Designing a minibinder for CyaY

A tryptophan stands out from the strands that form this site on CyaY, an iron-sulfur cluster assembly protein from Aquabacterium. Nothing here is measured: all structures and outcomes are computed predictions.

Target: MPIPATPAETGAVSPSVATLSDVQYHEAVQAALSRIERTVDRWLEDDVIDIDGARTGNMLTLSLPDRSQLIVNAQPPLQELWLAARRGGFHFKLDATGAWRDSRSGQEFFALLSECASEQSRVTLQF

Starting binder: MSFEEVEKKIIIVLRILKEKGLDELYEQFARQFKIAAKSGDPEILEAILEQAQEVLEVIKKMR

Predicted complex (target, then binder):
Amino acid sequence: MPIPATPAETGAVSPSVATLSDVQYHEAVQAALSRIERTVDRWLEDDVIDIDGARTGNMLTLSLPDRSQLIVNAQPPLQELWLAARRGGFHFKLDATGAWRDSRSGQEFFALLSECASEQSRVTLQF
Amino acid sequence: MSFEEVEKKIIIVLRILKEKGLDELYEQFARQFKIAAKSGDPEILEAILEQAQEVLEVIKKMR
Repeated sequence: MPIPATPAETGAVSPSVATLSDVQYHEAVQAALSRIERTVDRWLEDDVIDIDGARTGNMLTLSLPDRSQLIVNAQPPLQELWLAARRGGFHFKLDATGAWRDSRSGQEFFALLSECASEQSRVTLQF
Repeated sequence: MSFEEVEKKIIIVLRILKEKGLDELYEQFARQFKIAAKSGDPEILEAILEQAQEVLEVIKKMR
């Protein structure tokens, strides 16, 4: 009797990212903070704008030329990423695609950060 | 809300975080508050206050 054909290789089940381990959360936070840091460093290199980024633990403070601030901070007990800007305070969770989404509006974190930075600097900026 | 009113509310939240033994959160918000207060912009302080109050609410509910 032939053995029933079974797929020799089942790809990994498409993961439902409903729950994060602490490691996955921390890695996603560090990726976001590093992207911001690289971006503001490149803008300084390219004479686009002089934004100073200062990292303290899981918090990144951006100081714009007029001394206004954007503050990005991790909230591990909530598994969230938080943005404080002149526009207001915002909270983001990772969605199933790996994007940080505002808990109220669904807006993506880097899109909102770009809007807030553009408003406060009066220069069009995209992170 | 005035700058002074926001400052007073943030100080109350910081005291609660300390009393609950949430030292890492206390240090993070205290540092945020100190940096933002240098700007003199109450809108940033209000954003920080809102975030701090929401953390306290979530921590209460997790119990």

The 63-residue binder sets helix 2 against the target's Met59, Ile71 and Asn73, and helix 3 along its stretch from Trp82 to His91. Each trial alters the current lead, initially this starting design.

1. What follows from serine in place of Ile35 on helix 2 and aspartate in place of Val55 on helix 3? Result: The rank is about level, and neither change is kept. Ser35 turns a marginal contact with target Thr61 into a hydrogen bond. Asp55 still meets target Trp82, adding Leu78 and a bond to His91, but repulsion from nearby Glu80 may offset this.

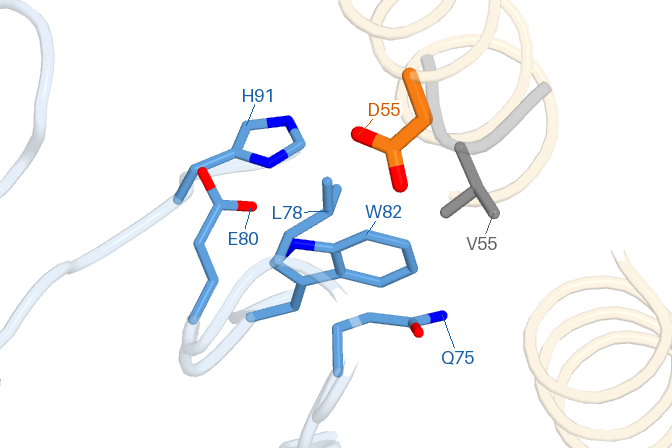
Aspartate (orange) in place of Val55 (gray), with target Leu78, Glu80, Trp82 and His91 (blue). In every panel, a dashed line is a polar contact in that particular model; the discussion ignores those that don't recur across predictions.

2. How does the binder fare with aspartate in place of both Gln32 and Ala47? Result: It ranks lower. Gln32 rests on target Met59 and Ile71 and hydrogen-bonds to Asn73, while Ala47 fits against target Ala84 and Gly88. The variant cannot be placed reliably, perhaps because burying charge there is costly.

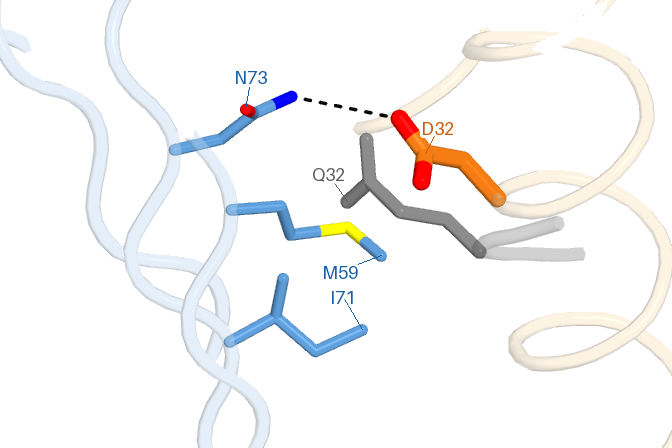
Aspartate in place of Gln32, with target Met59, Ile71 and Asn73.

3. What about glutamine in place of Arg31 and aspartate in place of Glu50? Result: The ranking hardly moves, so the current lead stays. Gln31 preserves arginine's contact with target Met59 and adds Thr56, suggesting that the positive charge is dispensable. Position 50 loses only a faint contact with target Gly89.

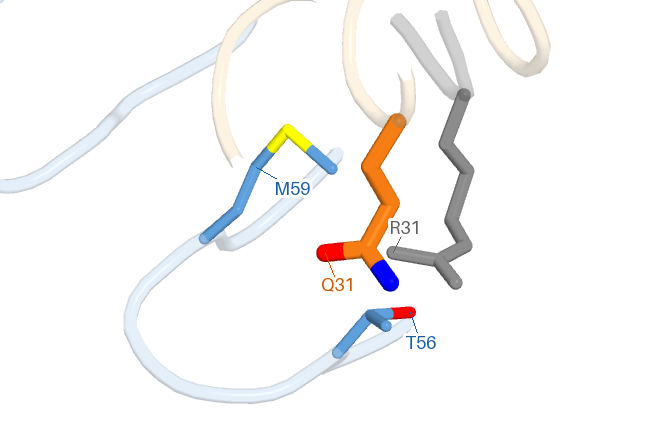
Glutamine in place of Arg31, with target Thr56 and Met59.

4. What comes of phenylalanine in place of Leu25 and methionine in place of Gln51? Result: A near tie, and neither is retained. Leu25 grazes target Gln75, whereas Phe25 covers Gln75, Pro77 and Leu78. Met51 keeps target Trp82 and adds Ala84 and Gly89, but loses the hydrogen bond to Leu83's backbone, possibly cancelling the extra packing.

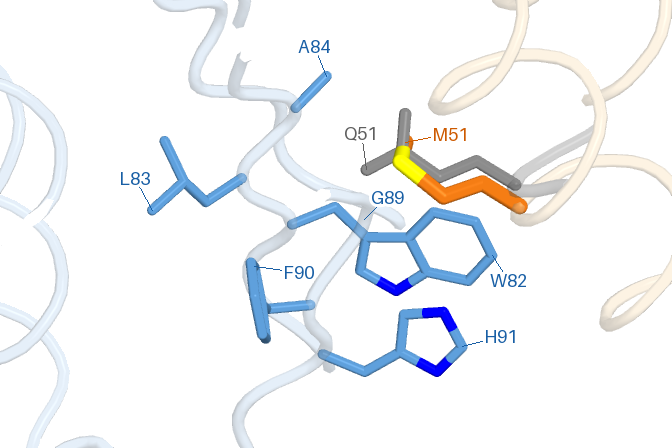
Methionine in place of Gln51, with target Trp82, Leu83, Ala84 and Gly89.

5. Where do glutamate in place of Arg31 and tyrosine in place of Ile44 leave the design? Result: It is inferior by the score. The original residues lie against target Met59 and against Ala85 and Arg86, respectively. With no dependable arrangement to inspect, reversed charge and a bulky ring are both possible causes.

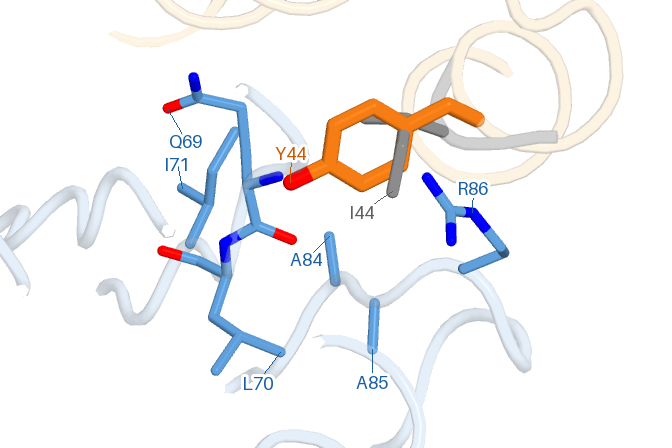
Tyrosine in place of Ile44, with target Gln69, Ala84, Ala85 and Arg86.

6. What happens with aspartate in place of Leu25 and isoleucine in place of Glu50? Result: A predicted loss, with the binder's position uncertain. The old side chains merely brush target Gln75 and Gly89, so their contacts do not explain it.

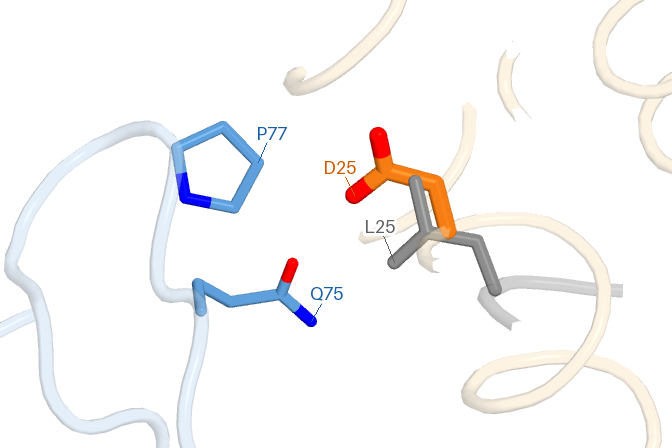
Aspartate in place of Leu25, with target Gln75 and Pro77.

7. And aspartate in place of Arg31, with asparagine in place of Ala36? Result: This pair ranks worse. Arg31 leans on target Met59 and Ala36 skims Gln69, but their replacements' contacts are unresolved. As in trial 5, an acid at 31 may be unwelcome; both new residues also tend to weaken helices.

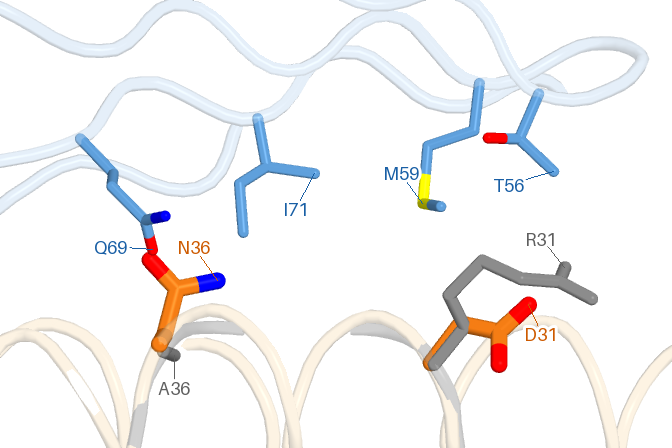
Aspartate in place of Arg31 and asparagine in place of Ala36, overlaid on the current lead's pose, with target Met59 and Gln69.

8. How does helix 2 take tyrosine in place of Gln28 and arginine in place of Ala36? Result: The changes are predicted to destabilize the complex. Gln28 lightly touches target Met59, Asn73 and Ala74, as Ala36 does target Gln69. Larger side chains might crowd this face, though no trustworthy geometry emerges.

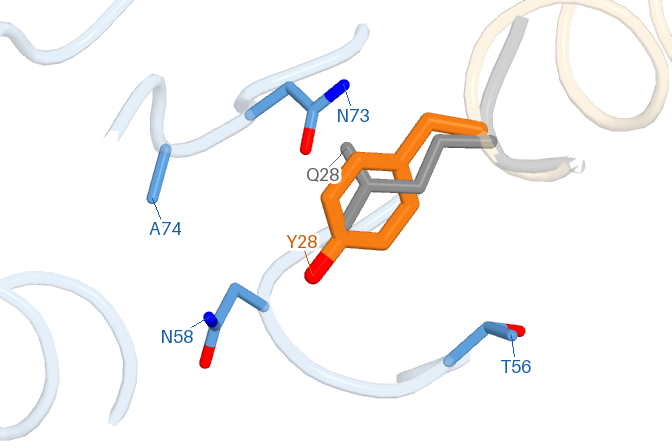
Tyrosine in place of Gln28, overlaid on the current lead's pose, with target Thr56, Asn73 and Ala74.

9. What do glycine in place of Leu25 and leucine in place of Ala47 bring? Result: A lower rank, with no settled placement. Leucine may be too large where alanine meets target Ala84 and Gly88, while glycine, near target Gln75, could loosen helix 2.

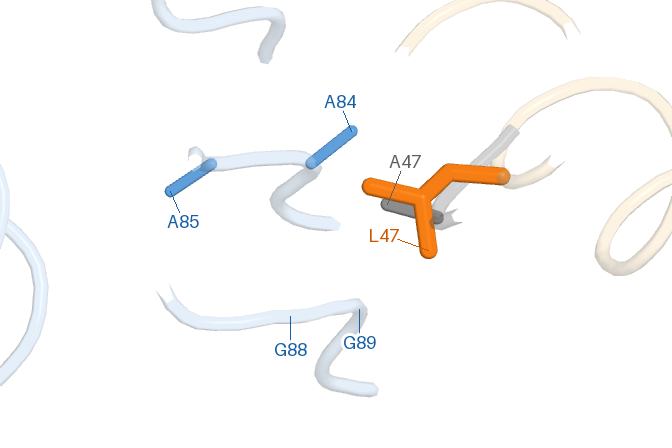
Leucine in place of Ala47, with target Ala84 and Gly88.

10. What if tyrosine in place of Gln28 accompanies glutamine in place of Glu43? Result: The design ranks worse, and its docking is uncertain. Neutral glutamine cannot keep Glu43's salt bridge to target Arg86. Tyr28, near target Asn73, is shared with trial 8, making it a suspect without isolating it.

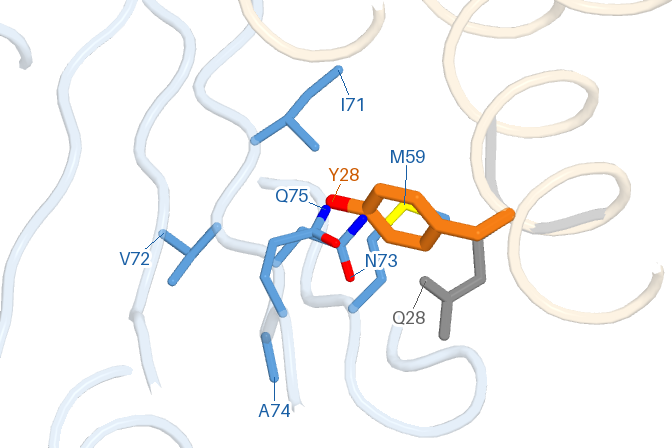
Tyrosine in place of Gln28, overlaid on the current lead's pose, with target Met59, Asn73 and Gln75.

11. How about glutamine in place of Arg31 with leucine in place of Ile44? Result: A large predicted gain makes this the current lead. Gln31 stays on target Met59. Position 44 shifts from target Ala85 and Arg86 to Gln69, Ala84 and Ala85. Binder Gln28 gains a hydrogen bond to target Asn73, while binder Glu43 loses its salt bridge. Given trial 3's tie, a better fit from leucine's different branching seems likely, though neither change is tested alone.

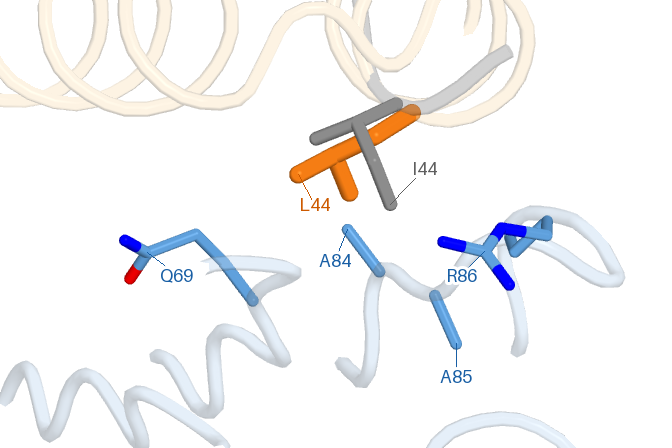
Leucine in place of Ile44, with target Gln69, Ala84, Ala85 and Arg86.

12. What is the effect of glycine in place of Glu43 and isoleucine in place of Val55? Result: The variant is superior by the score, and both changes carry forward. Gly43 largely gives up glutamate's contact with target Arg86. Ile55 remains on target Trp82, perhaps offering the ring more nonpolar surface, but either change could be responsible.

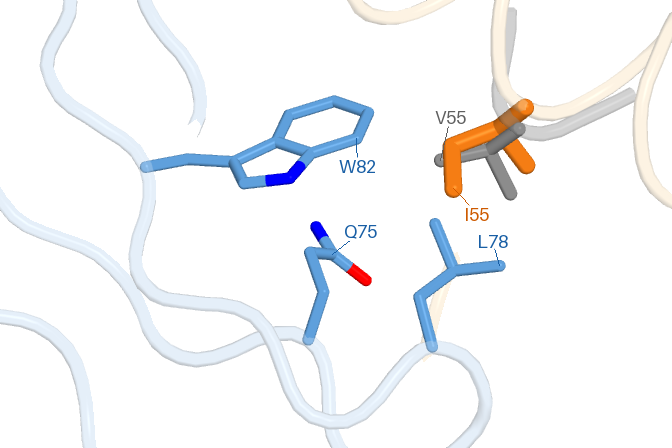
Isoleucine in place of Val55, with target Gln75, Leu78 and Trp82.

13. How do valine in place of Ile48 and asparagine in place of Gln51 compare? Result: They rank about even with the current lead, which stands. Position 48 makes only glancing contacts either way. The shorter Asn51 retains target Trp82 and hydrogen-bonds to Gln75 instead of Leu83's backbone, plausibly a fair exchange.

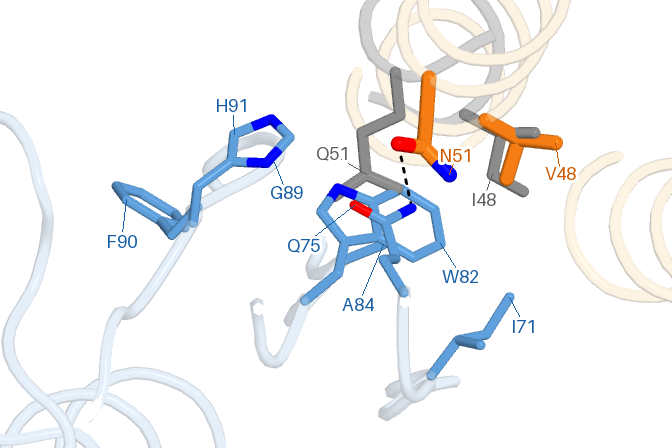
Valine in place of Ile48 and asparagine in place of Gln51, with target Ile71, Gln75 and Trp82.

14. What about tyrosine in place of Glu50, again with asparagine in place of Gln51? Result: This ranks higher and becomes the current lead. Glu50 has no consistent partner, whereas Tyr50 lies against target Gly89, whose lack of a side chain may suit a flat ring. Asn51 keeps target Trp82 and hydrogen-bonds to His91, as binder Glu54 loses that bond. Binder Gln32 also bonds to target Asn73. Trial 13 hints that tyrosine matters, but the pair may cooperate.

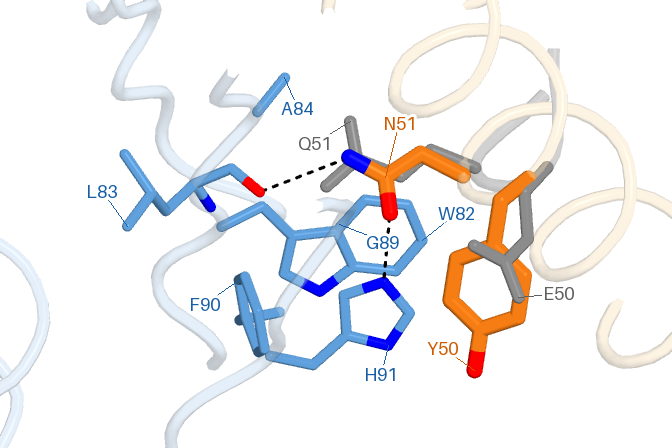
Tyrosine in place of Glu50 and asparagine in place of Gln51, with target Trp82, Gly89 and His91.

15. What follows from phenylalanine in place of Asp41, in the loop, and leucine in place of Ile55? Result: A large predicted loss. Phe41 touches target Ser68 and Arg86 but forfeits the salt bridge to that arginine, a plausible cost. Leu55 keeps target Trp82 while trading Gln75 for Leu78, and binder Gln28 loses its bond to target Asn73, so the cause may be shared.

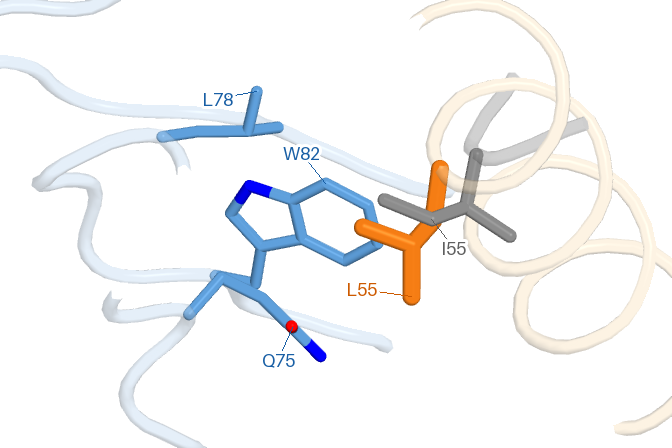
Leucine in place of Ile55, with target Gln75, Leu78 and Trp82.

16. How does helix 3 fare with leucine in place of Ile48 and phenylalanine in place of Asn51? Result: The design ranks far lower. Position 48 remains scarcely engaged. Phe51 spreads across target Trp82, Leu83, Ala84, Gly89 and Phe90 but cannot hydrogen-bond to His91, which binder Tyr50 now does. Binder Glu54 and Ile55 leave target His91 and Gln75, respectively, suggesting that the ring displaces its neighbours.

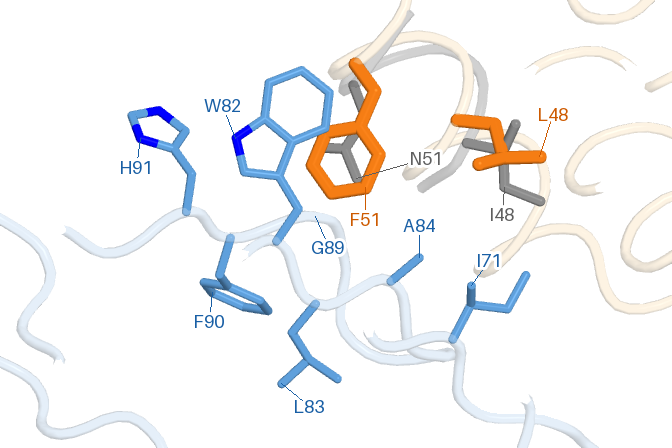
Leucine in place of Ile48 and phenylalanine in place of Asn51, with target Trp82, Phe90 and His91.

The best design overall comes from trial 14. Carrying Gln31, Gly43, Leu44, Tyr50, Asn51 and Ile55, it ranks far above the start, with a confidently predicted interface.

Final binder: MSFEEVEKKIIIVLRILKEKGLDELYEQFAQQFKIAAKSGDPGLLEAILYNAQEILEVIKKMR

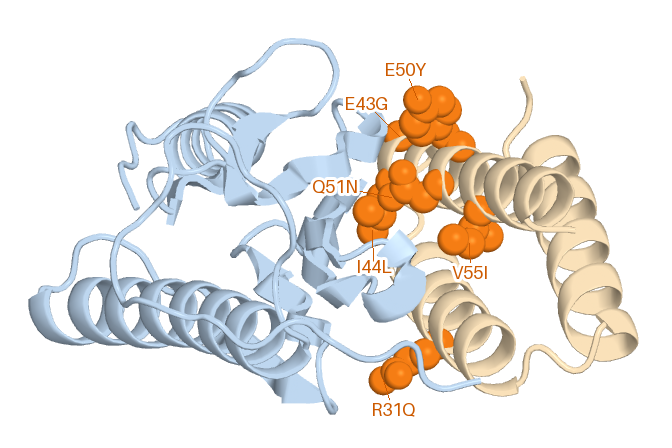
The final complex, with the target pale blue, the binder pale orange and side chains that differ from the start as orange spheres.

What does this target want from a binder? On helix 2, the predictions favor neutral amides: Gln28 and Gln32 bonding to target Asn73, and Gln31 resting on target Met59. In the loop, they favor an acid at 41 facing target Arg86. Along helix 3, they favor leucine at 44 and a small alanine at 47 over target Ala84, tyrosine at 50 on target Gly89, a compact amide at 51 by target Trp82 and His91, and isoleucine at 55 on that tryptophan.

Because all changes come in pairs, the warnings are tentative. The predictions disfavor designs with acids at 31, 32 or 47, aromatic rings at 28, 41, 44 or 51, leucine at 47, or aspartate or glycine at 25. Extra contacts alone do not ensure stronger predicted binding.